User: The target is the BLUF domain-containing protein from Brevundimonas sp.

Target sequence: MLERLVYVSTAARRQDLAGQAAAIAEEARTRNLEKGIGGALVAHDGHFVQALEGERPGLDQLLKRLEDDPRHYDLVLVDRWRVEERLFAGWAMAGVAMDAATRAGLDALIADRTLDPRPLVETLRGRAVPMSGTATYSAAAE

Starting nanobody, numbered sequentially along the chain: QVQLVESGGGLVQVGGSLRLSCVVSGSSLRNASMGWYRQAPGKRREMVADIKFDDITDYAGSVKGRFTISRDNAKKTSYLQMNNVKPEDTGVYYCRLLKLYEYWGQGTQVTVSS

Here is the predicted structure of the unmutated complex.
């Protein structure tokens, strides 16, 4: 069964959050492709926000690894739901081109992790770009 | 199954001291913050103290210098040392763990009497 989730976590180190996100995404890319996991990762205001989609067993494994990853703490699963179609097809881990609407959505979710994350996920998909330093197959060309 | 159980509440005289404990079962404390919150009758639950995974602490202004949060990861326990208590410290005290989900204990009553 195909699922999508959003989490928010707090970066353990505050400097160069964009560079940290790029390193996390690069490390994850091959594993995500092999497990059929796609998504987007963004660093904002001392936090990581990630949308992920894939089959439940692969997502469960990934969440267990993320819980103990020393690069962040206080990981909170905002929501997790079943989906019929992939939103991030061809994106093992997209970056996000920040604009005012994206910043506003991230600010809101970080401040209130009980909010419905689906509008933000749509915004992240619309702003998906390759992570810096590594070319990926882009679902954004679809 | 993750559970948080608070203990150590009770009656304490103004100016006195009390130590609260929160024991976690079903999860490690690795990469997680723990916190203490309180709720007086008719009021919203408010943050009292927070301790991050690396032991950095933060306190509500009303309790700074009087309360101390600590944690023991091996015992999966958080502590709140309450010194020089005041009547406004009366309320139900809740422990919180932030790891994948936000977990709360059932609370322990603290009553400050004159």
């Amino acid at each position: 069964m195909l699922e999508r989730l959003v989490y928010v976590s707090t970066a353990a180190r505050r400097q160069d959050l964009a560079g940290q996100a790029a390193a996390i995404a690069e490390e994850a890319r091959t594993r995500n492709l092999e497990k059929g996991i796609g998504g987007a990762l963004v660093a904002h205001d001392g936090h990581f926000v990630q949308a992920l989609e894939g089959e439940r067993p692969g997502l469960d494994q990934l969440l267990k690894r993320l819980e103990d990853d020393p690069r962040h703490y206080d990981l909170v699963l905002v929501d997790r739901w079943r989906v019929e179609e992939r939103l991030f097809a061809g994106w093992a881990m997209a970056g996000v081109a920040m604009d005012a609407a994206t910043r506003a959505g991230l600010d809101a979710l970080i401040a209130d992790r009980t909010l419905d994350p689906r509008p933000l996920v749509e915004t992240l998909r619309g702003r998906a770009v390759p992570m810096s330093g590594t070319a990926t197959y882009s679902a954004a060309a679809e | 199954q993750v559970q948080l159980v608070e203990s150590g509440g009770g009656l304490v005289q103004v100016g006195g001291s009390l130590r609260l404990s929160c024991v976690v079962s079903g999860s490690s404390l690795r990469n997680a913050s723990m916190g203490w919150y309180r709720q007086a009758p008719g009021k919203r639950r408010e943050m009292v103290a927070d301790i991050k995974f690396d032991d950095i602490t933060d306190y509500a202004g009303s309790v700074k210098g009087r309360f101390t949060i600590s944690r023991d990861n091996a015992k999966k326990t958080s502590y709140l040392q309450m010194n020089n208590v005041k009547p406004e410290d009366t309320g139900v005290y809740y422990c919180r763990l932030l790891k994948l989900y936000e977990y709360w204990g059932q609370g322990t009553q603290v009553t400050v009497s004159s």

Expert: Every structure and outcome here is a model's prediction, and nothing is measured in the lab.

User: What does the swap F53P do in the nanobody's CDR2?

Expert: The mutant scores far above the starting design and becomes the current lead. Phe53 lies against the target's Ala12 and Tyr73, whereas Pro53 keeps only Tyr73. The binder's Asn31 also loses its packing against target Asp68 and a hydrogen bond to the backbone of target His72. These losses don't explain the gain. Proline restricts the backbone, so it may hold CDR2 in a shape that suits this surface.

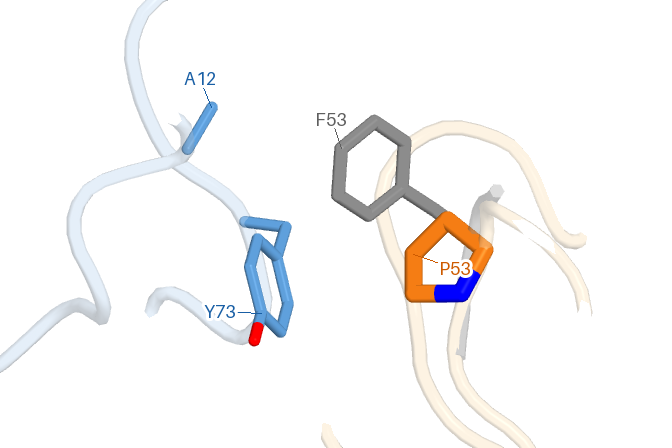
The swap F53P near target Ala12 and Tyr73, with the old side chain gray, the new one orange and target residues blue. Throughout, dashed lines are the polar contacts of just the one model drawn; the discussion ignores those that don't recur across predictions.

User: What about N31I in CDR1 with L100Y in CDR3?

Expert: The calculation strongly disfavors the pair, so the lead stays. In the lead, Asn31 hydrogen-bonds to the backbone of target Glu67 and Asp69, which an isoleucine side chain cannot do. Leu100 rests against target Leu63, Glu67 and Leu77, where tyrosine may be too bulky. The mutant has no reliable placement on the target, and either swap could be responsible.

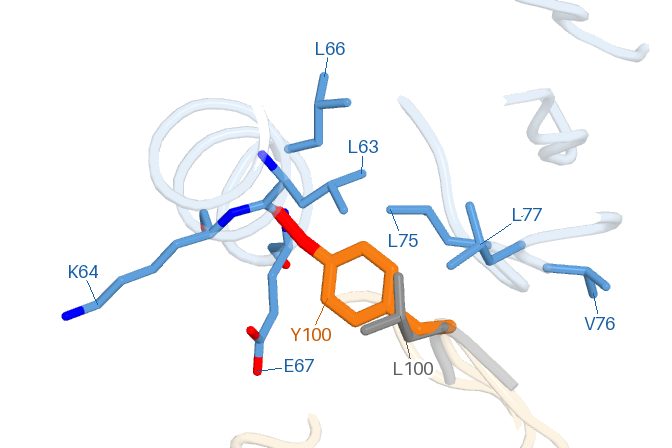
The swap L100Y among target Leu63, Glu67, Leu75, Val76 and Leu77.

User: How does A32I in CDR1 fare with R96I at the base of CDR3?

Expert: This mutant scores far below the current lead and is dropped. Ala32 only grazes target Asp74, and Arg96 has no consistent contact with the target, yet the model cannot dock the mutant with confidence. Those contacts offer little explanation. One or both residues may support the shape of the binding loops.

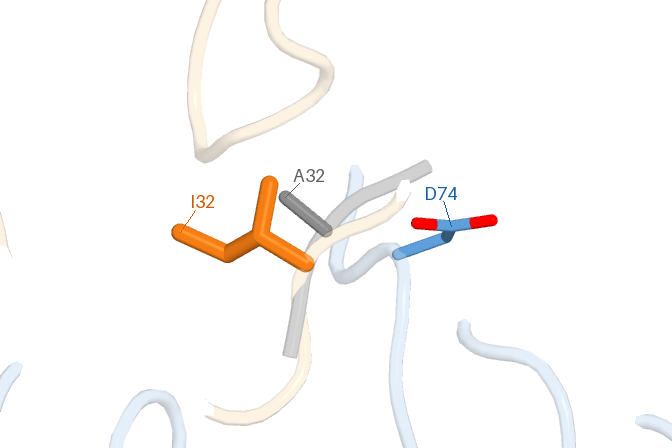
The swap A32I beside target Asp74.

User: And P53I?

Expert: It is heavily disfavored, and Pro53 stays. The proline's packing against target Tyr73 gives way to an uncertain placement of the whole nanobody. Isoleucine is also nonpolar, so proline's compact ring or backbone constraint probably matters more than hydrophobicity alone.

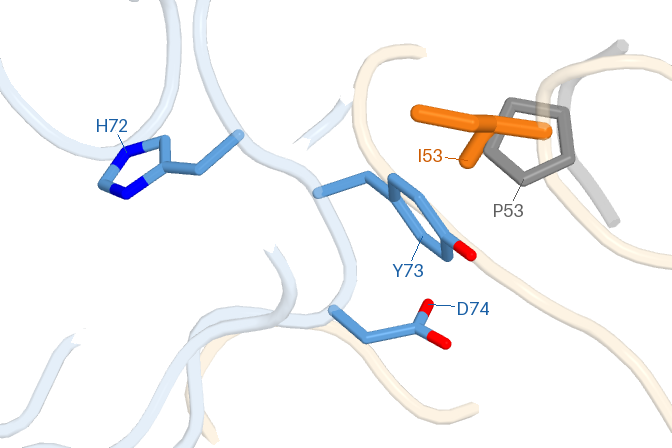
The swap P53I, laid onto the earlier design's pose, near target His72, Tyr73 and Asp74.

User: What happens with R30K in CDR1 and L98K in CDR3?

Expert: The calculation favors this mutant, which takes over as the current lead. Arg30 packs against target Asp68 and forms a salt bridge with it, while Lys30 hardly reaches it. Lys98 keeps the leucine's packing against target Asp74 and Val76, though its charge sits near the similarly charged target Arg113. The binder's Ser33 gains contact with target Tyr73.

Lysine's hydrocarbon stem and charged tip may suit a spot that is partly nonpolar and partly acidic, but this mutant cannot separate the two swaps.

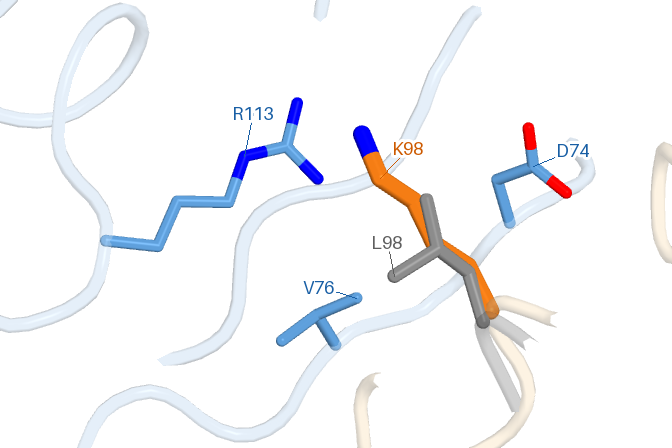
The swap L98K with target Asp74, Val76 and Arg113.

User: How about K52T in CDR2 together with L100I?

Expert: The mutant scores about level with the current lead, so neither swap is kept. Thr52 lies against target Tyr73 as Lys52 does. Ile100 preserves the backbone hydrogen bonds to target Leu75 and Leu77 and the packing on Leu77, and also touches Glu67. Bonds between backbones need no particular side chain, which may be why a similar-sized replacement fits.

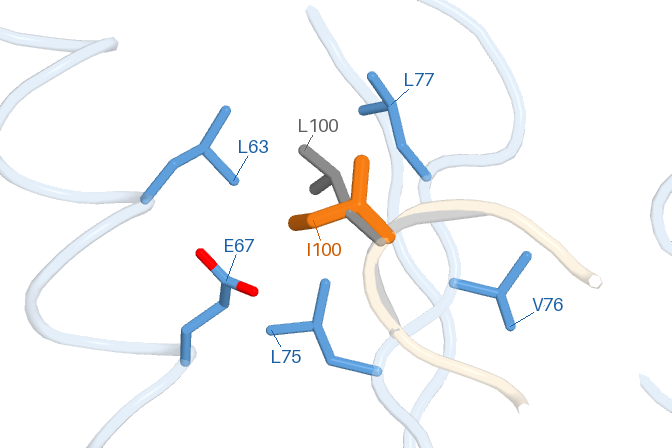
The swap L100I among target Leu63, Glu67, Leu75, Val76 and Leu77.

User: What comes of K52P with E102I in CDR3?

Expert: This pair scores above the current lead and replaces it. Pro52 keeps the lysine's contact with target Tyr73. Glu102 has no lasting contact with the target, whereas Ile102 packs against target Val76. That new pairing of nonpolar side chains is a plausible source of the gain, though the proline may contribute too.

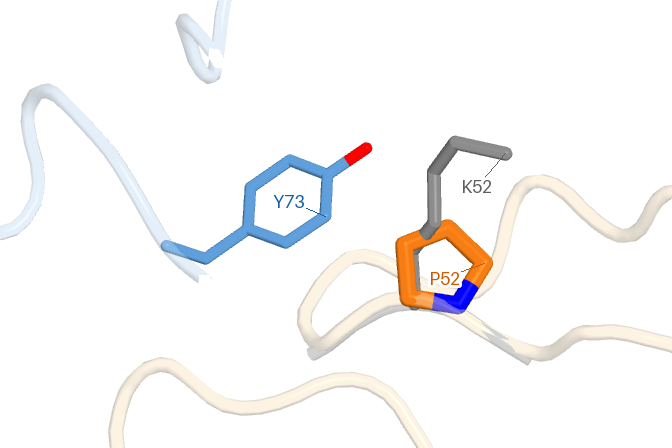
The swap K52P beside target Tyr73.

User: What if that position then takes P52M?

Expert: The calculation has no real preference, and Pro52 stays. Methionine also rests on target Tyr73, although the binder's Ser33 loses its contact with that ring. Position 52 apparently does not need proline, which hints that Ile102 matters more in the preceding gain.

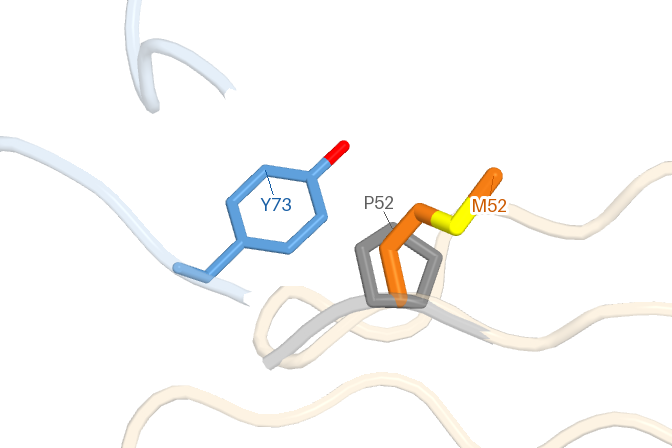
The swap P52M beside target Tyr73.

User: And two aromatic swaps, N31F and P52F?

Expert: They score below the current lead and are not carried forward. Asn31 hydrogen-bonds to the backbone of target Glu67, Asp68 and Asp69. Phe31 gives up those bonds and packs against target Asp68, Pro70 and Tyr73, while keeping the backbone bond to Asp74. Phe52 still touches target Tyr73, but the binder's Ser33 no longer does. The missing hydrogen bonds are a likely cost, though the swap at 52 may share the blame.

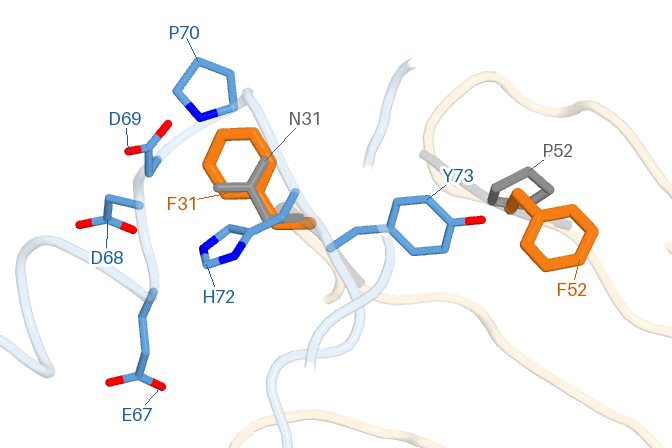
The swaps N31F and P52F near target Glu67, Asp68, Asp69, Pro70 and Tyr73.

User: What does reverting position 30 with K30R do?

Expert: The mutant is neither favored nor disfavored, so the lead keeps Lys30. Arginine restores the salt bridge to target Asp68, which lysine only brushes. The bridge seems to add little, perhaps because water competes for those charges. This also suggests that L98K drives the earlier paired gain, although the surrounding sequence now differs.

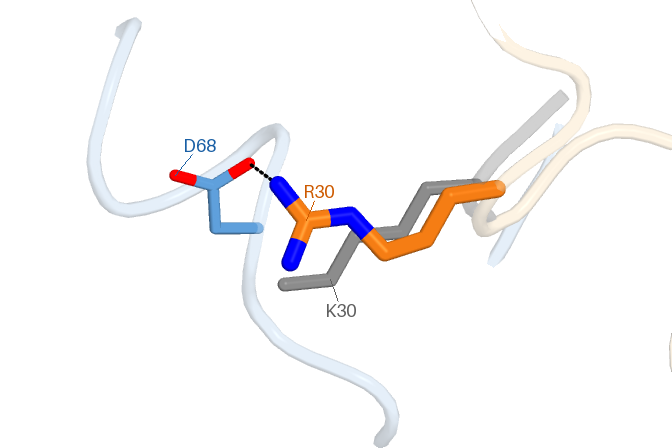
The swap K30R beside target Asp68.

User: How does P53L fare?

Expert: It falls far below the current lead and is set aside. Pro53 sits against target Tyr73, but Leu53 makes no stable contact with the target at all. As with phenylalanine and isoleucine, a larger nonpolar side chain does not stand in for proline, consistent with a role in shaping the loop.

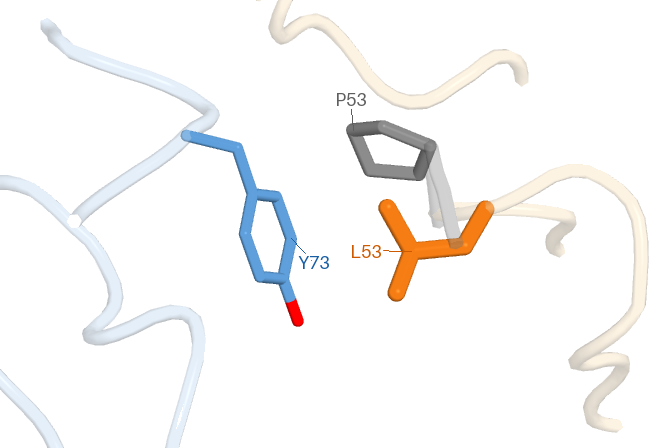
The swap P53L beside target Tyr73.

User: What about N31H with P52W?

Expert: The calculation disfavors this mutant by a wide margin, and the lead is unchanged. His31 keeps the backbone bond to target Asp74 and packs against Asp68, Pro70 and Tyr73, but lacks the asparagine's bonds to the target backbone at 67 to 69. Trp52 leaves target Tyr73 and just skims Asp74. The binder's Ser33 also loses Tyr73, while its Tyr101 gains target Leu77. Lost hydrogen bonds and an oversized residue at 52 could both contribute.

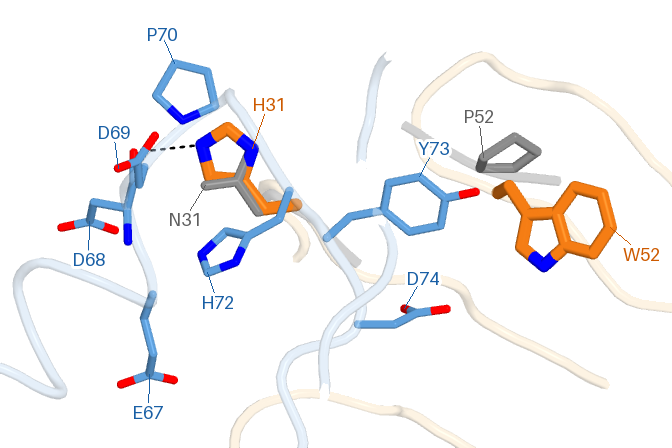
The swaps N31H and P52W near target Glu67, Asp68, Asp69, Pro70, Tyr73 and Asp74.

User: And P52L with L100G?

Expert: This mutant scores far below the current lead and is not kept. In the lead, Pro52 touches target Tyr73, and Leu100 packs against target Glu67 while pairing its backbone with Leu75 and Leu77. The mutant yields no trustworthy pose to compare. Glycine removes the side chain and loosens the backbone, which could undermine that pairing. Since position 52 accepts methionine, L100G is the likelier cause, but neither swap is tested alone.

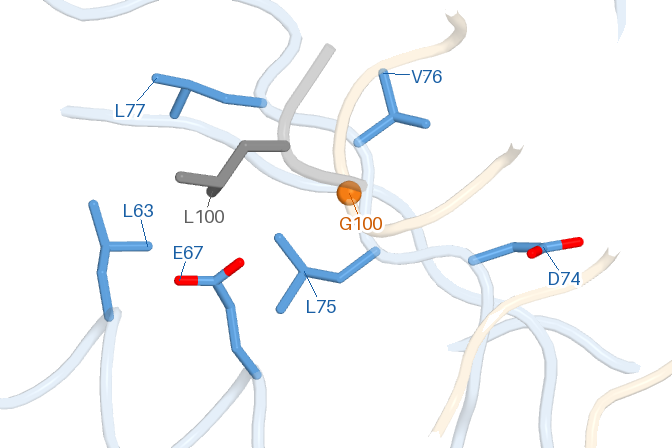
The swap L100G, laid onto the earlier design's pose, among target Leu63, Glu67, Leu75, Val76 and Leu77.

User: What does N31D do by itself?

Expert: It is strongly disfavored, so Asn31 stays. Asp31 retains only the backbone bond to target Asp74, losing the bonds to the backbone of Glu67, Asp68 and Asp69 and the packing on Tyr73. Aspartate has nearly asparagine's shape, but it cannot donate side-chain hydrogen bonds, and it brings negative charge to an acidic stretch. This single swap is the clearest sign that the amide matters.

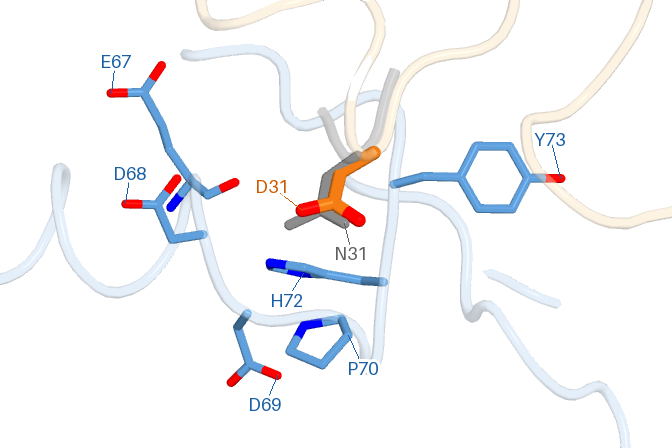
The swap N31D near target Glu67, Asp68, Asp69 and Tyr73.

User: How about L100M?

Expert: The mutant scores about the same as the current lead, which keeps Leu100. Met100 preserves the contact with target Glu67 and the backbone bonds to Leu75 and Leu77, and adds packing against both leucines. The extra contact brings no clear benefit, suggesting that a medium-sized nonpolar side chain is enough.

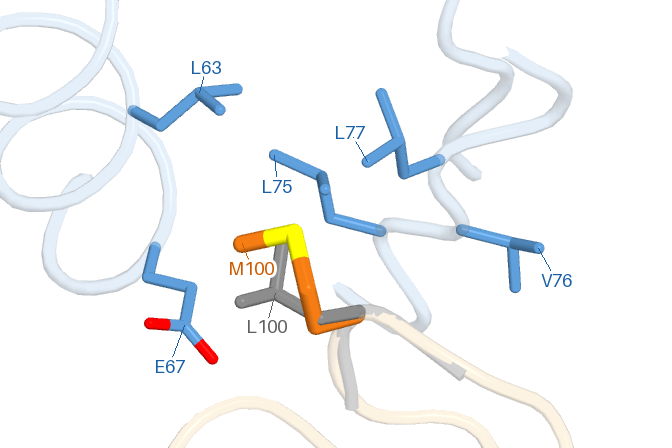
The swap L100M among target Leu63, Glu67, Leu75, Val76 and Leu77.

User: What happens with P53R and I102E?

Expert: Together they score far below the current lead, and both are discarded. They replace the proline on target Tyr73 and the isoleucine on target Val76 with charged residues, and the model finds no dependable binding arrangement. The other results at 53 suggest that losing proline could be enough, but the return of Glu102 may add to the drop.

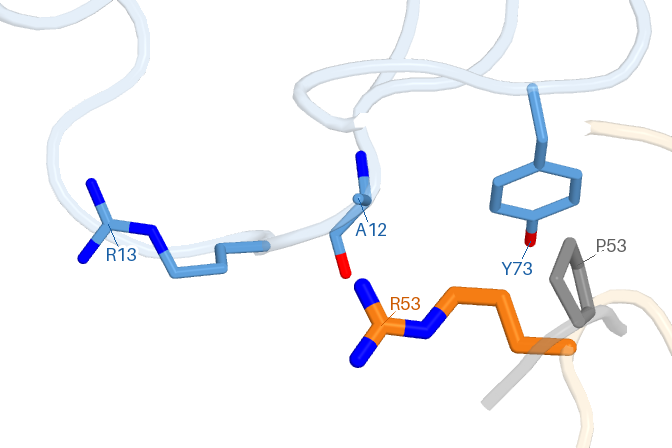
The swap P53R, laid onto the earlier design's pose, near target Ala12, Arg13 and Tyr73.

User: And K30G with L100I?

Expert: The calculation disfavors the pair, and the lead stands. Gly30 loses the lysine's faint contact with target Asp68. Ile100 keeps the contact with target Glu67 and the backbone bonds to Leu75 and Leu77, adding packing on Leu77. These small changes don't explain the drop. Because L100I appears earlier in a neutral mutant, suspicion falls on glycine, which may loosen CDR1 next to Asn31.

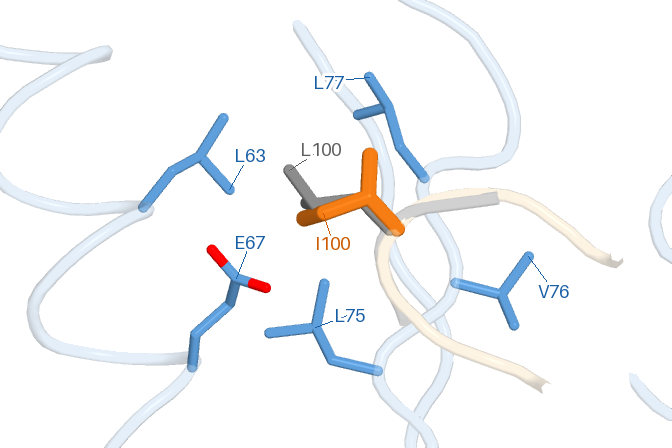
The swap L100I among target Leu63, Glu67, Leu75, Val76 and Leu77.

User: Which design comes out best overall?

Expert: The one carrying R30K, K52P, F53P, L98K and E102I. It scores far above the start, and its interface is predicted with confidence.

Final sequence: QVQLVESGGGLVQVGGSLRLSCVVSGSSLKNASMGWYRQAPGKRREMVADIPPDDITDYAGSVKGRFTISRDNAKKTSYLQMNNVKPEDTGVYYCRLKKLYIYWGQGTQVTVSS

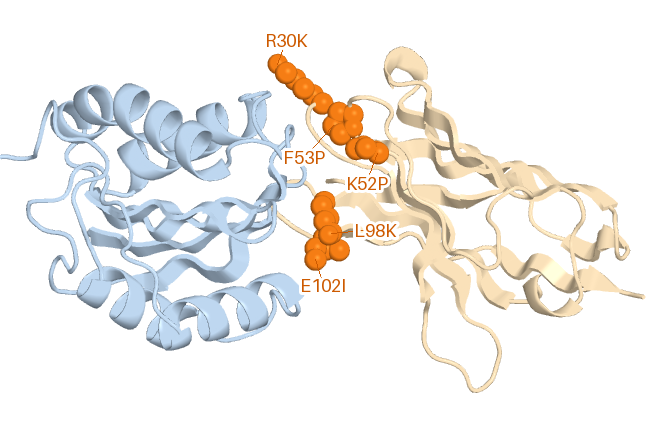
The whole final complex, with the target pale blue, the binder pale orange and the side chains that differ from the start as orange spheres.

User: What does this target want from a binder?

Expert: The predictions favor a binder that follows the target from Glu67 to Leu77, combining hydrogen bonds to its backbone with compact packing. In CDR1, they favor asparagine at 31, bonding to the backbone of target residues 67 to 69, while Ser33 hydrogen-bonds to target Asp74. Position 30 takes lysine or arginine equally well.

Against target Tyr73, they strongly favor proline at binder position 53. Position 52 is more permissive, with proline and methionine on a par. In CDR3, they favor leucine, methionine or probably isoleucine at 100, where the backbone pairs with target Leu75 and Leu77. Lys98 against target Asp74 and Val76, and Ile102 against Val76, also appear helpful, though each arrives with another swap.

The clearest things to avoid are aspartate at 31 and replacing Pro53. On evidence from paired swaps only, the predictions also caution against nonpolar or aromatic residues at 31, large rings at 52, glycine at 30, glycine or tyrosine at 100, and isoleucine at 32 and 96.